Reading a nanobody interface one mutation at a time

A tyrosine sits on a strand of our target, offering a partner two kinds of chemistry: a flat aromatic ring to lean against and a hydroxyl that can form hydrogen bonds. Around it, the site takes in two methionines, a phenylalanine, an aspartate and a loop of mostly small residues. The target is a DUF5629 domain-containing protein from an unclassified Pseudomonas, and the binder is a nanobody of 112 residues. Every complex here is a computer model, and every binding outcome is a prediction drawn from such models, not a measurement.

The target sequence: MTQTLLTTIPTSDMLVIDGLYTFDFRLEDQHLHITTTEGREEKRWNFDLQQLQAATFDEASQSWTLTDGTGEHRLVCMNGATGNNNDEDEADDDA

The starting nanobody: EVQLVESGGGLVQAGGSLRLSCVASGIIIRLHIMAWYRQPPGNERDWVATIREEKLFYADSVKGRFTVSRDNAKNTLYLQMNSLEPEDTATYYCWDDDNGIWGQGTLVTVSS

Residues are numbered sequentially along each chain, without an antibody numbering scheme. In the starting model, the target's tyrosine, Y21, is surrounded by the binder's A35, Y37, W47, T50 and D97. The target's F23 meets the binder's I33, T50, R52 and F57, and the target's D13 forms a salt bridge with the binder's K55. Each variant is made from the best design so far, which we call the reference, and is compared with it.

What happens if L56G removes a leucine side chain from the binder's CDR2? The variant comes out ahead in the prediction. L56 holds the target's A81 through a hydrogen bond between the two backbones, and G56 keeps that bond while the binder shifts its pose. A backbone bond needs no side chain, and glycine can adopt conformations that other residues find costly, so the loop may now settle more easily against the target. L56G is carried forward in the new reference.

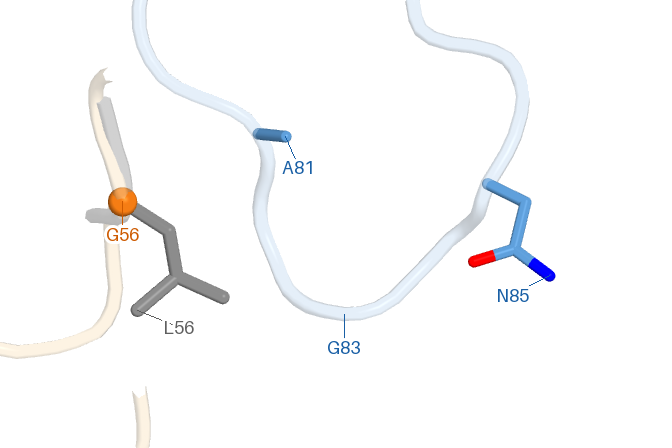
L56G near the target's A81, G83 and N85, with the old side chain in gray, the new one in orange and target residues in blue. The close-ups each come from a single predicted structure, whose polar contacts are dashed; the description keeps to bonds found in a majority of the models.

Next door in CDR2, what does F57D do by exchanging an aromatic ring for a carboxylate? It is predicted to destabilize the complex severely. In the reference, the binder's F57 lies against the target's D13, M14, F23, M78, N79 and G80. With aspartate, the model finds no reliable placement for the binder, so there are no new contacts to inspect. Presumably a short, charged group cannot replace a ring among methionines and a phenylalanine, and the target's D13 may repel it as well.

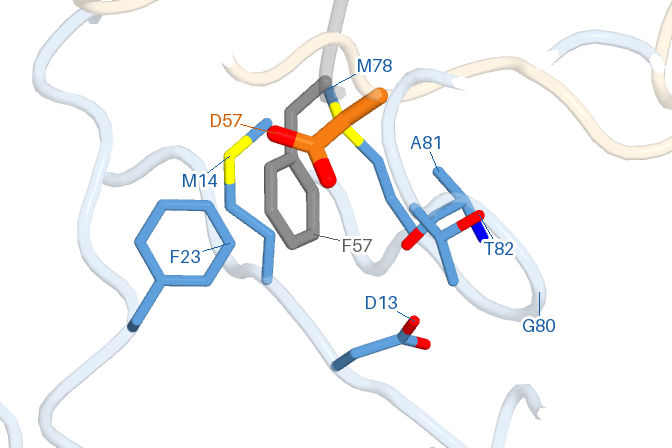
F57D with the target's D13, M14, F23, M78, G80, A81 and T82.

And if the replacement is hydrophobic, as in F57L? This variant is far less likely to bind, by the model, and its position on the target is again uncertain. Leucine brings no charge, so charge cannot be the whole explanation at this position. It is smaller than phenylalanine and is not flat, which suggests that the patch around the target's M14, F23 and M78 calls for the reach and shape of a ring.

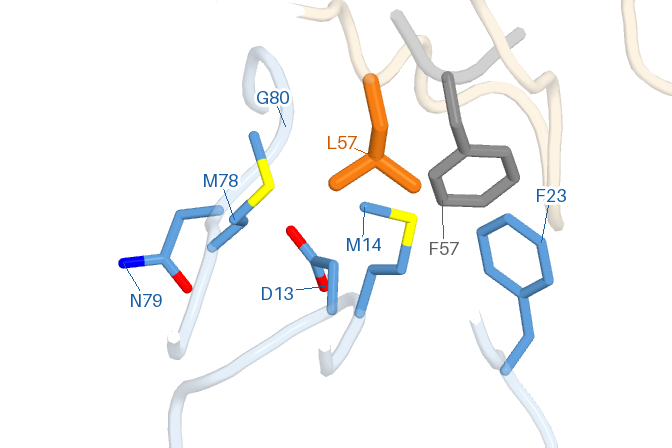
F57L with the target's D13, M14, F23, M78, N79 and G80.

How does the binder respond to T50D, also in CDR2? The predicted effect is strongly negative. The binder's T50 rests against both of the target's aromatic residues, Y21 and F23, whereas the aspartate variant yields no trustworthy arrangement of the two chains. A carboxylate is costly to strip of water, and these rings offer no positive charge in return, which is a likely reason for the loss.

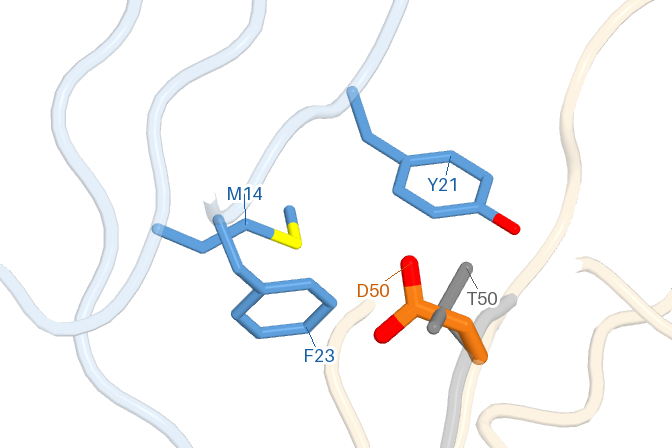
T50D, with the variant laid onto the earlier design's pose, beside the target's M14, Y21 and F23.

What of a larger ring in CDR2, with F57W? The prediction is essentially unchanged. The binder's W57 reaches the same target residues as phenylalanine does and adds a hydrogen bond to the target's D13. However, the pose shifts, and the binder's A35 and Y37 lose their contacts with the target's Y21. The gain and the losses may cancel. A second aromatic residue is evidently tolerated here, but the reference keeps F57.

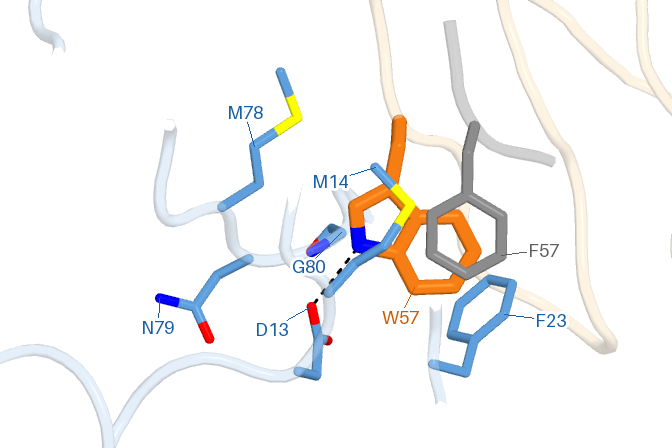
F57W with the target's D13, M14, F23, M78, N79 and G80.

Suppose G56F puts an aromatic side chain on the CDR2 glycine: which way does the result go? The modelled interface deteriorates. The binder's F56 retains the backbone hydrogen bond to the target's A81 and, in a shifted pose, adds contacts with the target's A81, T82 and N85. More contact need not mean a better interface. Both leucine and phenylalanine trail glycine here, so backbone freedom or a lack of bulk probably matters more than covering this fairly polar loop. G56 stays.

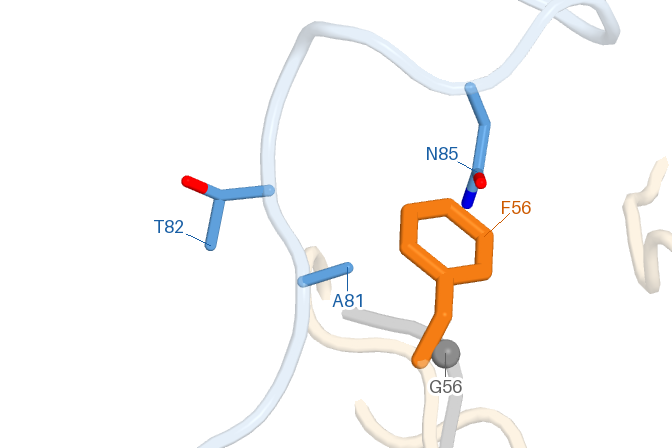
G56F, with the old binder laid onto the new pose, beside the target's A81, T82 and N85.

What follows from T50V, which swaps a hydroxyl for a methyl group in CDR2? It is predicted to stabilize the complex. The binder's V50 touches the target's Y21 and F23, just as threonine does. The pose adjusts, so that the binder's W47 gains a hydrogen bond to the backbone of the target's G19, while the binder's A35 draws away from the target's Y21. Valine has nearly the shape of threonine but is wholly nonpolar, which plausibly suits two aromatic neighbours, and the new bond may contribute too. The reference now carries L56G/T50V.

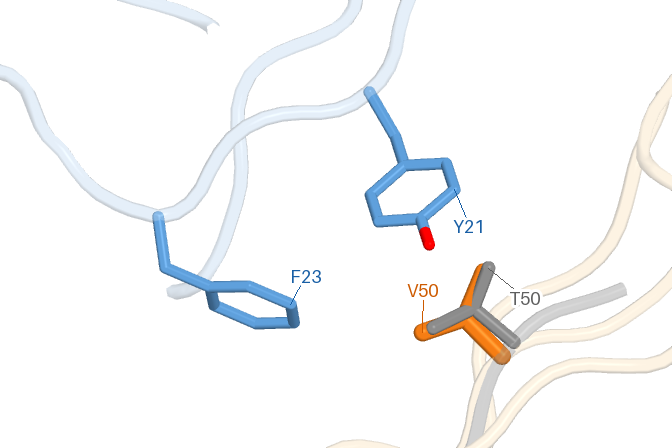
T50V with the target's Y21 and F23.

Turning to CDR3, what does valine do there, in D97V? The variant comes out far behind in the prediction. The binder's D97 both touches the target's Y21 and forms a hydrogen bond with it. Valine keeps the touch but cannot make the bond, and the binder's Y37 bonds to the tyrosine instead. A carboxylate is a strong acceptor for a tyrosine hydroxyl, and the neutral substitute seems to be poor compensation.

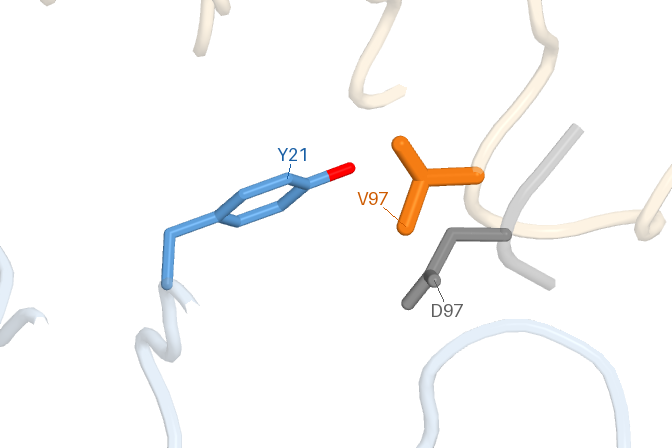
D97V with the target's Y21.

Back in CDR2, how does the longer side chain of V50M fare? By the model, binding becomes much less likely. Valine's contacts with the target's Y21 and F23 give way to a complex that cannot be modelled with any assurance. Methionine is nonpolar too, so the likely difficulty is its length or its unbranched shape. Taken with threonine and aspartate, this points to a tight space suited to a compact, uncharged residue.

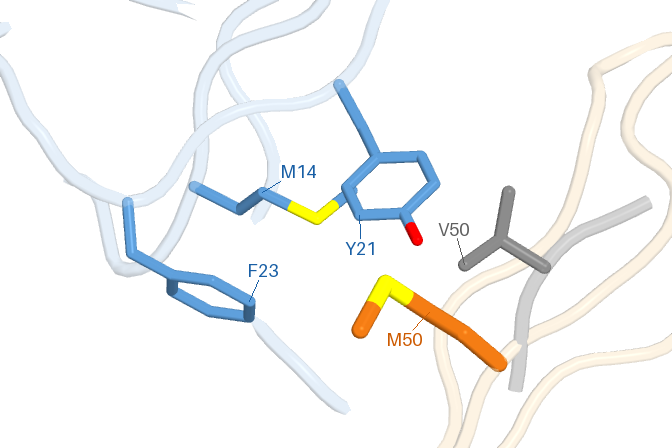
V50M with the target's M14, Y21 and F23.

What is the consequence of W95M, which takes a large ring out of CDR3? The predicted effect is about neutral. The binder's W95 only grazes the target's Y21, and methionine does the same. Elsewhere, the binder's Y37 picks up a hydrogen bond to the target's E38, with no evident benefit. Position 95 appears to be peripheral to the interface, and the reference keeps its tryptophan.

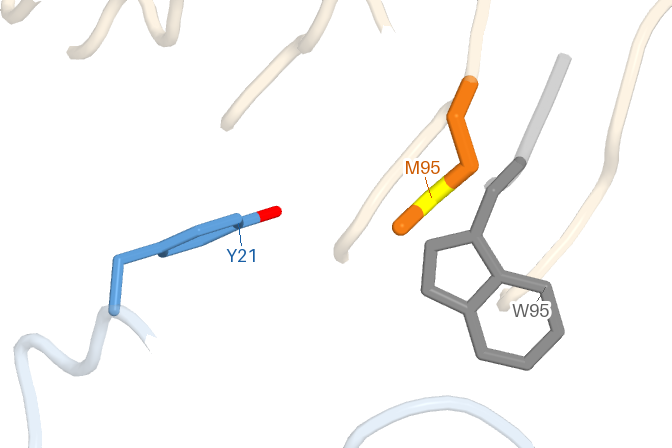
W95M with the target's Y21.

How does a side chain branched close to the backbone behave in CDR2, with F57I? The modelled interface deteriorates sharply. The binder's I57 still meets the target's M14, F23, M78 and G80, but no longer reaches D13 or N79. The pose shifts, and although the binder's V50 gains contact with the target's M14, the binder's W47 loses both its contact with the target's V16 and its bond to the backbone of G19. As with leucine, an aliphatic group seems unable to stand in for a ring, and here we can see the disturbance spread to the framework.

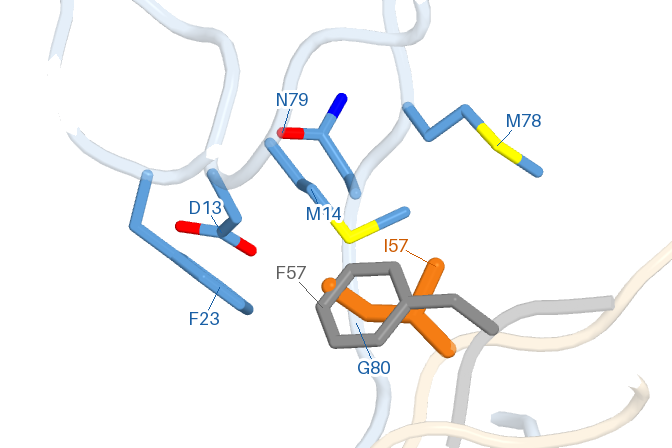
F57I with the target's D13, M14, F23, M78, N79 and G80.

Moving to CDR1, what comes of I33W? The predicted effect is negative, and large. The binder's residue 33 lies against the target's F23 both before and after the mutation, so the contacts do not explain the result. Crowding by the much bulkier tryptophan is one possibility.

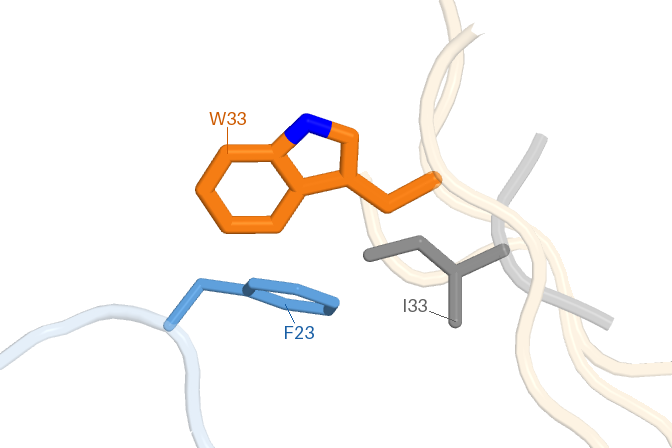
I33W with the target's F23.

And going smaller at the same CDR1 position, with I33V? The variant comes out level with the reference in the prediction. Valine is one carbon shorter than isoleucine and still reaches the target's F23. A modest, branched hydrophobic side chain seems sufficient for this contact. With nothing gained, I33 remains.

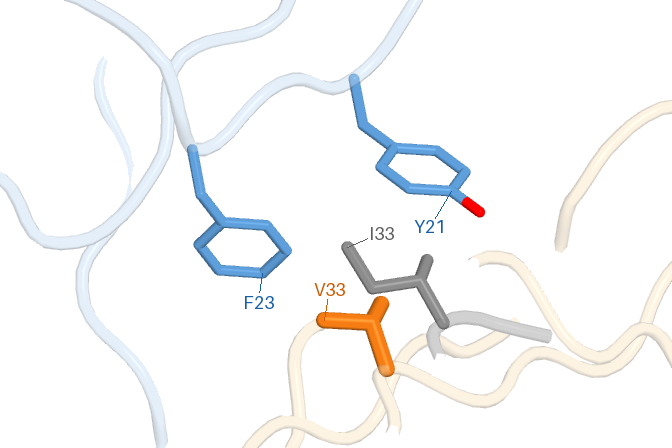
I33V with the target's Y21 and F23.

What does leucine do in CDR3, as D97L? It is predicted to destabilize the complex, though less severely than valine. The pose shifts, the hydrogen bond from position 97 to the target's Y21 disappears, and leucine only brushes the target's Y21 and T37. Once again the binder's Y37 takes over bonding to the tyrosine. The missing carboxylate is the probable cost in both variants, although the contacts leave it unclear why leucine suffers less.

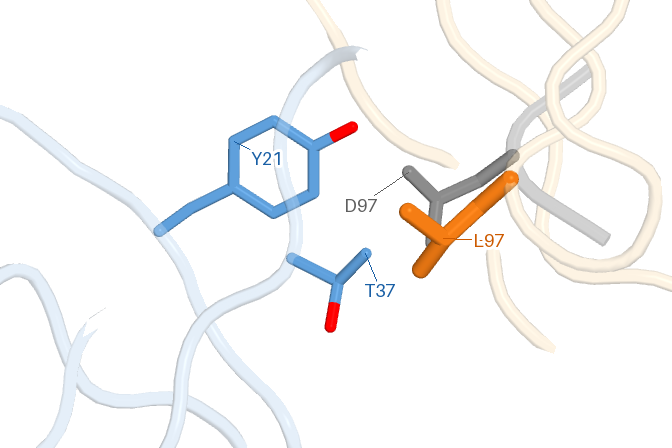
D97L with the target's Y21 and T37.

What if A35T adds a hydroxyl to CDR1? The variant is about as likely to bind as the reference, by the model. The binder's A35 is only just within reach of the target's Y21, while threonine makes fuller contact and forms a hydrogen bond with it. Perhaps that bond merely repays the cost of taking a hydroxyl out of water, since the tyrosine already has a partner in the binder's D97. The mutation is not carried forward.

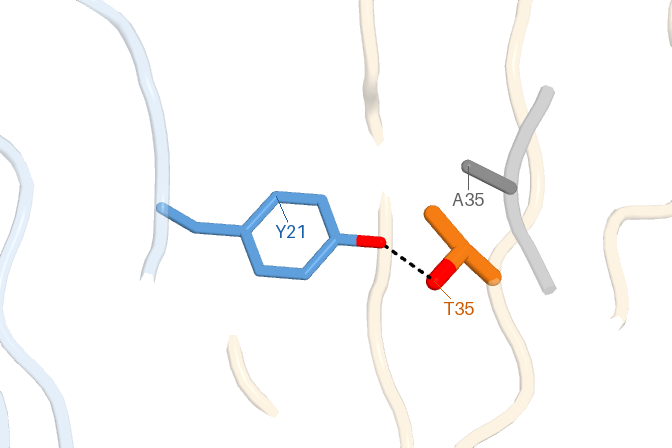
A35T with the target's Y21.

Where does D97Y leave us, with a polar aromatic residue in CDR3? This variant falls far behind in the prediction. The binder's Y97 leans on the target's Y21 but directs its hydrogen bond to the target's D24, while the binder's Y37 again bonds to Y21. Every replacement tried at position 97 gives up aspartate's bond to that tyrosine, and every one is predicted to bind less well. That shared loss is the simplest explanation.

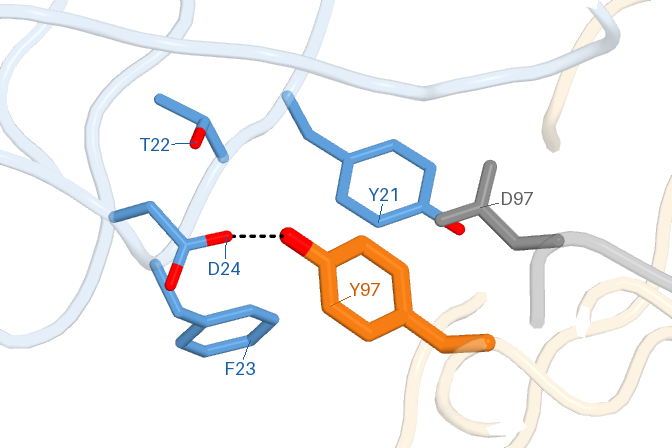
D97Y with the target's Y21, T22, F23 and D24.

The best design overall is therefore L56G/T50V. It comes out far ahead of the starting nanobody in the prediction, and its interface is modelled with confidence.

Its sequence: EVQLVESGGGLVQAGGSLRLSCVASGIIIRLHIMAWYRQPPGNERDWVAVIREEKGFYADSVKGRFTVSRDNAKNTLYLQMNSLEPEDTATYYCWDDDNGIWGQGTLVTVSS

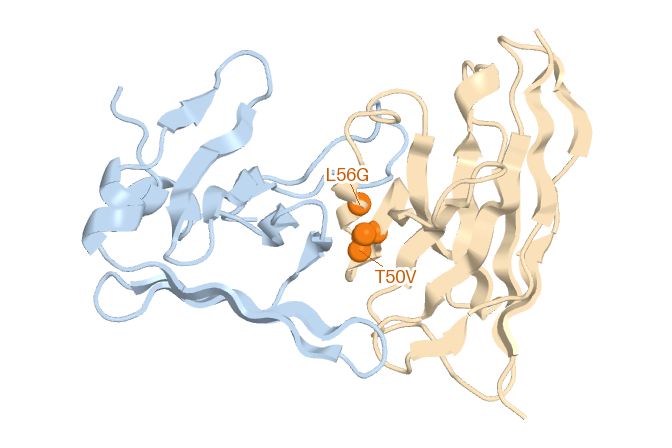
The whole final complex, with the target in pale blue, the binder in pale orange and the side chains that differ from the start as orange spheres.

So what does this target want from a binder? The predictions favor an aromatic residue at binder position 57, phenylalanine or about equally tryptophan, set against the target's M14, F23 and M78. They favor a compact nonpolar valine at 50, against the target's Y21 and F23, and aspartate at 97 to hydrogen-bond with Y21. Glycine is preferred at 56, where the backbone bonds to the target's A81, and isoleucine or valine serves at 33. The binder's Y37, W47, R52 and K55, with its salt bridge to the target's D13, complete the modelled interface, though none is tested by mutation. Positions 35 and 95 tolerate the one change tried at each.

The predictions argue against aliphatic or acidic residues at 57, a negative charge or a long side chain at 50, bulk at 33 or 56, and giving up the carboxylate at 97. Throughout, they favor a side chain whose size and polarity match its spot over one that simply adds contacts.